Student: The target is a bacterial ACT domain-containing protein.

Target sequence: MAYQVVVFAENRPGRLEKITGVLAEAGINIRAITIASSDRFGVVKLLVDRPTDAVARLKEAGLSASLQEVLALPMEDRPGGLHKVLQVFADKGINLRDAYGFVEESGRRAILVVEVDDLEGAERSLADDRLYSL

Starting minibinder sequence: MSESSREEFMRLLEELLTFFANAYKNNGGTFDESDLKIERKVFVEFLEYARENGISSSDIKERIEEIGKTNKDAYEAVKLVMSR

The predicted pose of the binder on its target:
């Protein structure tokens, strides 16, 4: 289990620069970023090294920010790596609301970040699986 | 307003309510006053955007109630954001 930072903001020039600038000034590293947006509004999701501090700093800057619990699942950074993870999800009947991945060590390790409807239920299902019981 | 634009707004509303639910839960089932100021401003801006695109207040209220059937924290959180 991990936390991502979620910022709900109007989609305008400079908004993403402001968000990332706050984190840069605080010395907070961004490991991954994804944006789900419409024309005028979007959700910025960030995986950072200090999520609680990041939310506090973003709030101090007047931004709508909060923590969200997510699954951060290791996968191989090679052909079939993501597929193996998704096969487990399909076998367990776990529905993904959102997902993004990033490379942690090229050619060896990647991380899949997933949002699910029932986080605790998904964790229990995955704990019984050989892939994630290591 | 097109049907796809309406679907987009309703998805964003659900994302916003999920966001409120997480903030509410993380703060022990409430909001600090400074947080409420920020969230109320965002919600007002979102409602103005919805209105500009032909989404009525009653449509938004109905969607909030639908989401609240399966996400109790979201329903309680948005009530605080909408209250005075």

Tutor: All structures and binding outcomes here are computed predictions, untested by experiment.

Student: What do Thr18Phe and Phe19Val do to the starting binder?

Tutor: Together they are predicted to strengthen binding, and both are kept. In the binder's first helix, Phe18 rests against target Arg97, which threonine only grazed. Val19 gives up the old ring's contacts with target Val6, Ser64, Ala65 and Ser66 and meets target Phe8 instead. A smaller side chain may let the helix settle better, but this mutant cannot separate the two effects.

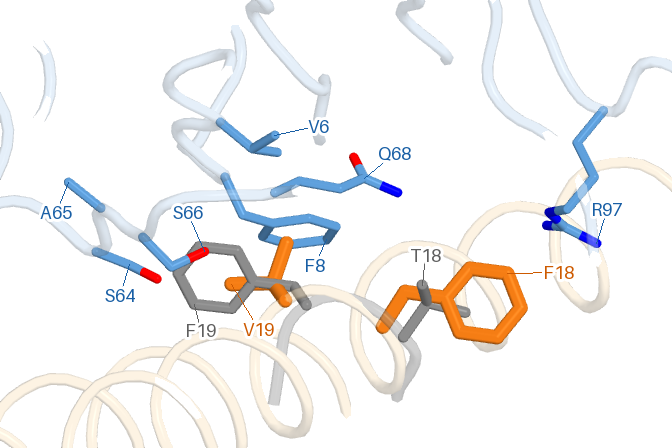
Thr18Phe and Phe19Val near target Val6, Phe8, Ser66 and Arg97, with old side chains gray, new ones orange and target residues blue. Throughout, dashed lines are the polar contacts of just the one model drawn; some don't hold up in repeat predictions, and the text doesn't count them.

Student: What about adding Asn22Tyr, Glu39Val and Tyr49Trp?

Tutor: That mutant underperforms badly in silico and is dropped. Binder Tyr22 gains a hydrogen bond to target Gln68, and Trp49 reaches target Ser38. However, Val39 in the second helix cannot make glutamate's hydrogen bond to target Ser64. That loss may contribute, though any of the three could be costly.

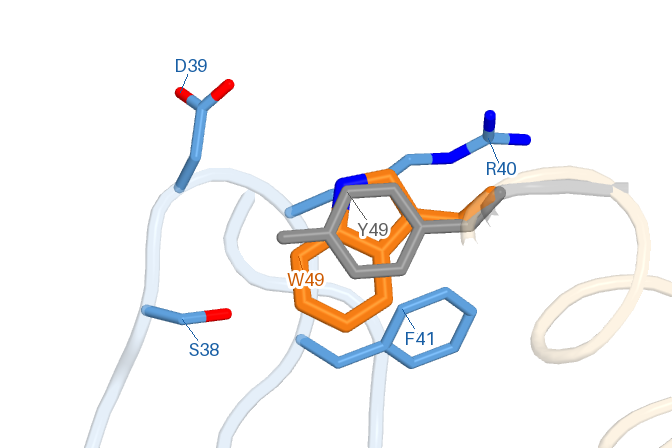
Tyr49Trp beside target Ser38, Asp39, Arg40 and Phe41.

Student: And Ser34Gln on its own?

Tutor: Predicted binding is essentially unchanged, so serine stays. Neither side chain at this second-helix position makes lasting contact with the target.

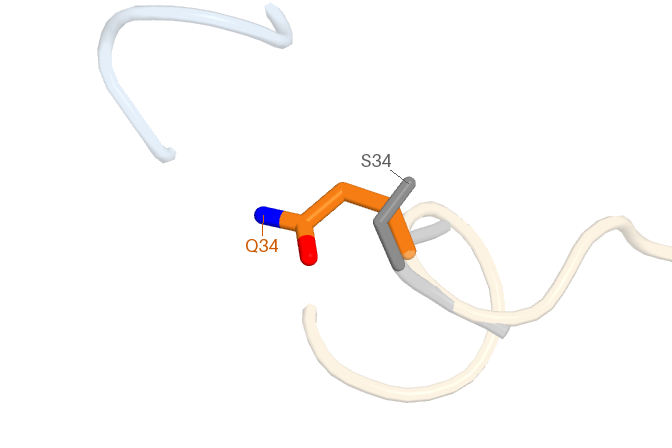
Ser34Gln, with no target residue near enough to show.

Student: How do Arg11Gln and Glu45Trp fare?

Tutor: The calculation disfavors them, and neither is kept. Binder position 11 has no stable contact either way. At 45, in the second helix, tryptophan removes a negative charge near target Glu10 and lies against target Glu10 and Phe41. That looks helpful, so the contacts don't explain the decline.

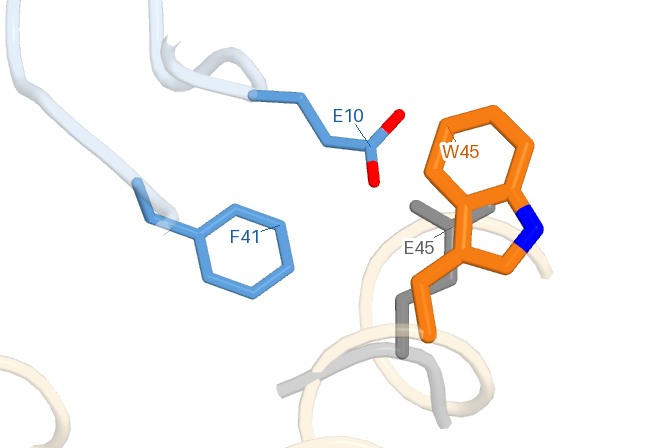
Glu45Trp beside target Glu10 and Phe41.

Student: What happens with Glu8Thr, Leu12Tyr and Asn26Pro?

Tutor: Predicted binding is sharply reduced, so these first-helix substitutions are discarded. Tyr12 gains hydrogen bonds to the target backbone at Ala36, Ser37 and Ser38, but Thr8 only brushes target Ser38, where glutamate made firmer contact. Pro26 loses asparagine's hydrogen bond to the backbone of target Leu67. Proline also tends to disrupt helices, which may add to the cost.

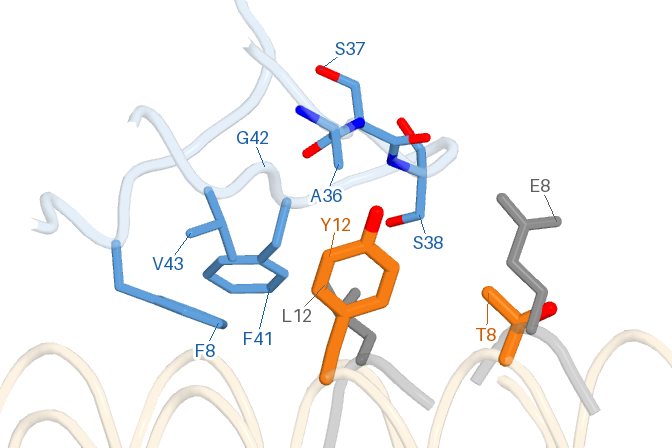
Leu12Tyr and Glu8Thr near target Phe8, Ala36, Ser37 and Ser38.

Student: What about Asn22Phe with Ala23Arg?

Tutor: The pair is strongly disfavored by the calculation and is left out. Binder residue 22 shifts from target Gln68 to Ser66 and Leu67, while Arg23 bonds to the target backbone at Leu63 and Ala65. Meanwhile binder Asn26 loses its hold on target Leu67, perhaps displaced by its bulkier neighbors.

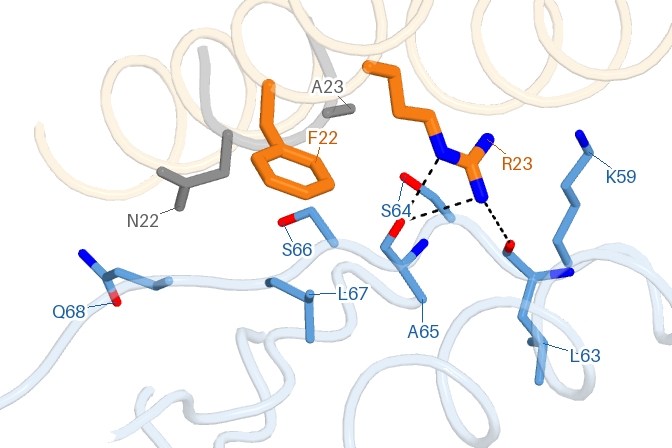
Asn22Phe and Ala23Arg beside target Lys59 and Leu63 through Gln68.

Student: And Asn22Thr with Ala23Tyr?

Tutor: This mutant underperforms the best design so far in silico, so it goes too. Tyr23 reaches much farther than alanine, touching target Lys59, Ala65 and Ser66 and bonding to the Ala65 backbone. Thr22, though, loses the contact with target Gln68. Each mutant replacing binder Asn22 has fallen behind, which suggests asparagine suits that site, although it never changes alone.

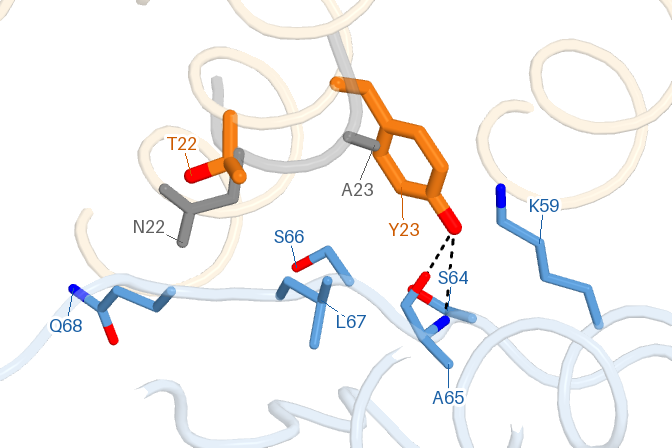
Asn22Thr and Ala23Tyr near target Lys59, Ala65, Ser66 and Gln68.

Student: What comes of Glu8Phe, Phe18Tyr and Val19Pro?

Tutor: They are predicted to weaken binding greatly and are rejected. The binder's new Phe8 spreads across target Ala36 to Ser38, residue 18 leaves target Arg97 for Val6 and Gln68, and residue 19 leaves target Phe8 for Ser66. Binder Asn22 takes over from Asn26 in bonding to target Leu67. This suggests a shifted helix, possibly distorted by proline.

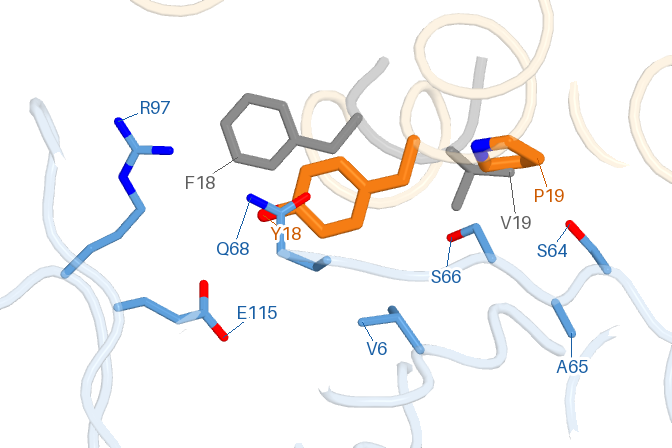
Phe18Tyr and Val19Pro near target Val6, Ser66, Gln68 and Arg97, with the old binder superimposed on the new pose.

Student: What does Phe18Ser do alone?

Tutor: It performs about equally in silico, and Phe18 stays. Serine loses the contact with target Arg97 at no evident cost. By inference, the first mutant's gain probably owes more to Phe19Val than to the ring at 18.

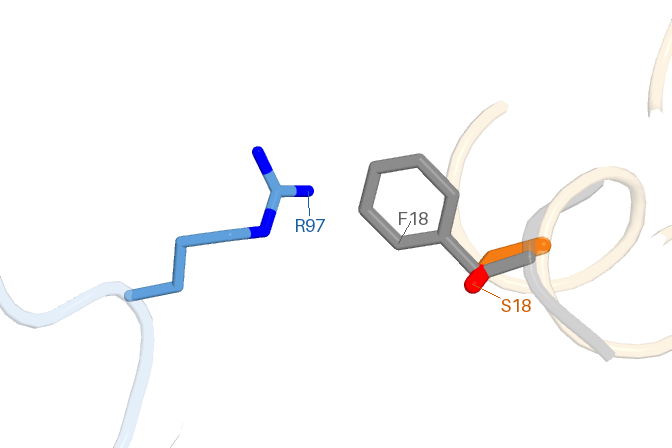
Phe18Ser beside target Arg97.

Student: And Arg11Asn?

Tutor: The calculation has no real preference, so arginine remains. Neither residue at this first-helix position engages the target steadily, which probably explains the tolerance.

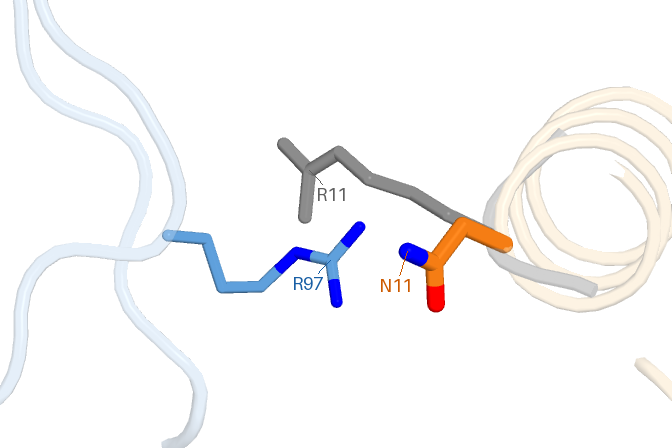
Arg11Asn near target Arg97.

Student: How does Glu39Ile compare?

Tutor: Predicted binding is reduced, and glutamate is retained. Isoleucine only skims target Ser64 and cannot hydrogen bond with its hydroxyl, while binder Ile38 loses contact with target Lys59. Since this substitution stands alone, it is clearer evidence that position 39 benefits from a polar partner for the serine.

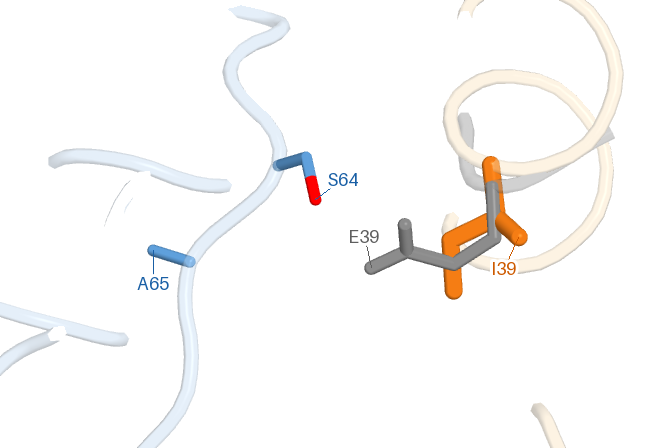
Glu39Ile beside target Ser64 and Ala65.

Student: What about Phe46Leu, Tyr49Trp and Arg63Glu?

Tutor: Predicted binding stays about level, and none is adopted. Leu46 still touches target Phe41 but no longer reaches target Phe8. Trp49 covers target Arg40 and Phe41 as tyrosine did, and binder position 63, in the third helix, makes no stable contact. The effects may be small or may cancel.

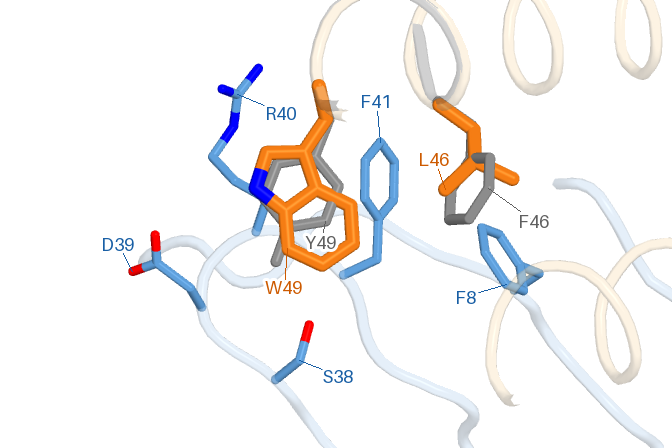
Tyr49Trp and Phe46Leu near target Phe8, Arg40 and Phe41.

Student: And Leu16Lys with Asp35Asn?

Tutor: They are predicted to weaken binding and are set aside. Lys16, in the first helix, gains a hydrogen bond to target Ser64 but puts a charged residue against target Phe8, where leucine offered a nonpolar surface. Asn35, in the second, still touches target Lys59 but loses aspartate's salt bridge to it. Either change could be responsible.

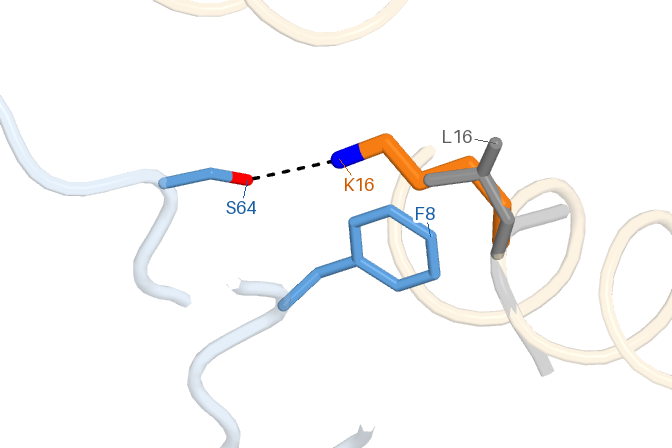
Leu16Lys beside target Phe8 and Ser64.

Student: What do Val42Ile, Glu45Arg and Tyr49Trp give?

Tutor: This mutant outperforms the best design so far in silico, and all three second-helix substitutions carry forward. Ile42 keeps valine's contact with target Phe8 and adds Phe41. Arg45 turns a like-charge pairing with target Glu10 into a salt bridge. Trp49 adds target Ser38 to its contacts with Arg40 and Phe41. The charge reversal is an appealing explanation, but it isn't isolated, and Trp49 also appears in mutants that bring no gain.

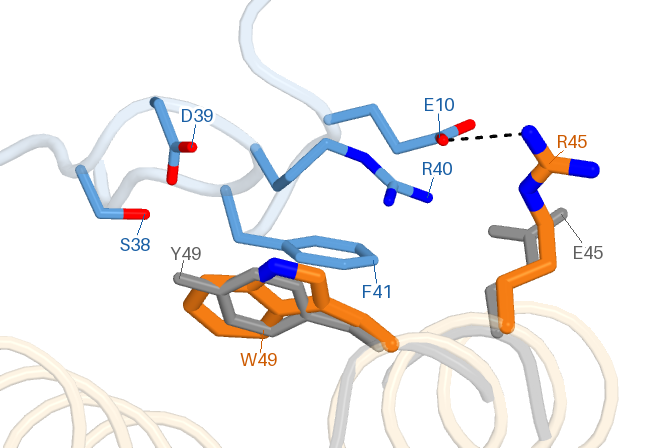
Tyr49Trp and Glu45Arg near target Glu10, Ser38, Arg40 and Phe41.

Student: What about Glu39Asp on that design?

Tutor: Predicted binding is improved, so aspartate is kept. It preserves the charge and the hydrogen bond to target Ser64 with a side chain one carbon shorter. Binder Val19 also gains contact with target Ala65 and a backbone hydrogen bond to target Ser66. The shorter link may let the binder sit closer to that strand.

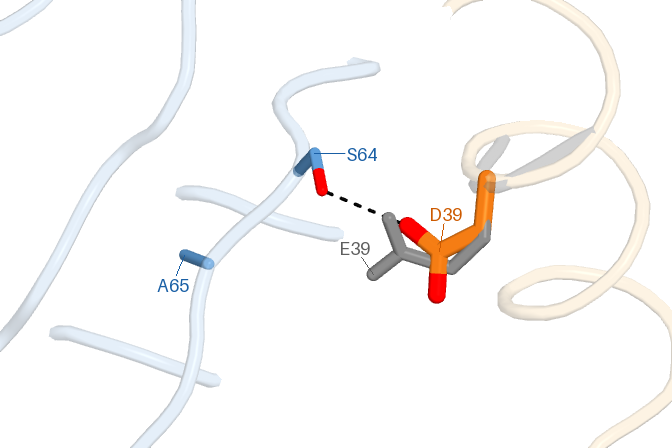
Glu39Asp beside target Ser64 and Ala65.

Student: And Glu8Met with Ala23Asn?

Tutor: The calculation favors the pair, and both are kept. Met8 lies against target Ser38 as glutamate did. Where alanine made only glancing contact, Asn23 hydrogen bonds to target Lys59 and the Ala65 backbone and rests on Ser66, although binder Val19 loses its new backbone bond. Asn23 may supply polar contacts without the bulk of arginine or tyrosine, but Met8 could share the credit.

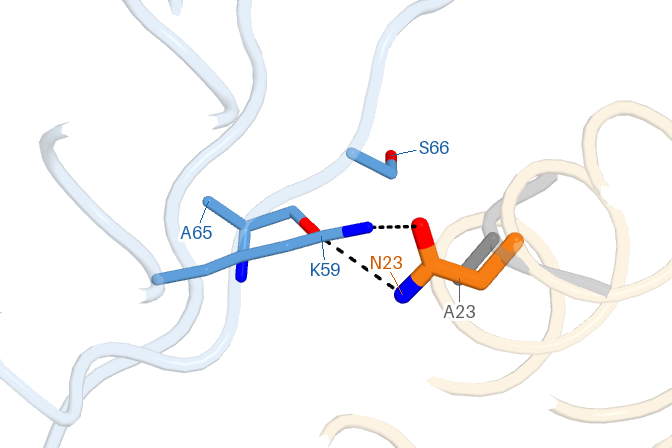
Ala23Asn beside target Lys59, Ala65 and Ser66.

Student: Which design is best overall?

Tutor: That one, which far outperforms the start in silico. It carries Glu8Met, Thr18Phe, Phe19Val, Ala23Asn, Glu39Asp, Val42Ile, Glu45Arg and Tyr49Trp.

Final sequence: MSESSREMFMRLLEELLFVFANNYKNNGGTFDESDLKIDRKIFVRFLEWARENGISSSDIKERIEEIGKTNKDAYEAVKLVMSR

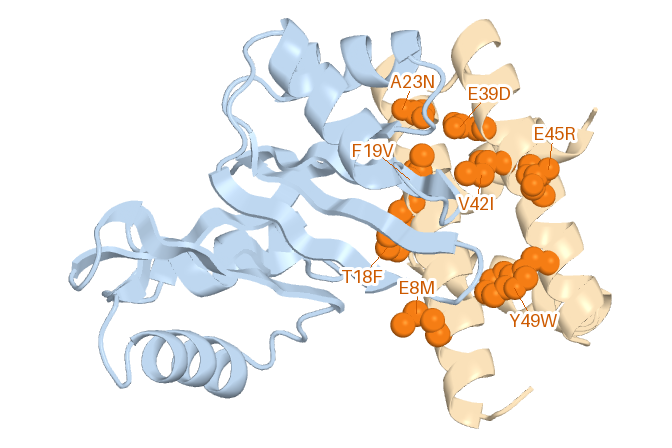
The whole final complex, with the target pale blue, the binder pale orange and side chains that differ from the start as orange spheres.

Student: So what does this target want from a binder?

Tutor: The predictions favor a nonpolar center, with binder Leu12, Leu16, Ile42, Phe46 and Trp49 covering the patch formed by target Phe8 and Phe41, and probably a compact residue such as valine at 19.

Along target Ser64 to Gln68, they favor short polar side chains: binder Asp39 bonding to Ser64, Asn23 and Asn26 bonding to the backbone, and Asn22 lying alongside. Position 39 has the most direct support, because single substitutions test it.

Around the edge, the favored design pairs opposite charges: binder Asp35 with target Lys59, Arg45 with target Glu10, and Glu52 with target Arg40. Binder Glu14 and Glu15 also pair with target Arg97, though none of these three glutamates is varied. Binder positions 11, 18 and 34 tolerate the single substitutions tried.

The calculations argue against a nonpolar residue at 39 and, less directly, against prolines in the first helix, lysine at 16, or replacing Asp35 or Asn22. Every mutant that loses the bond from binder Asn26 to target Leu67 is predicted to bind far more weakly, whatever new contacts it makes.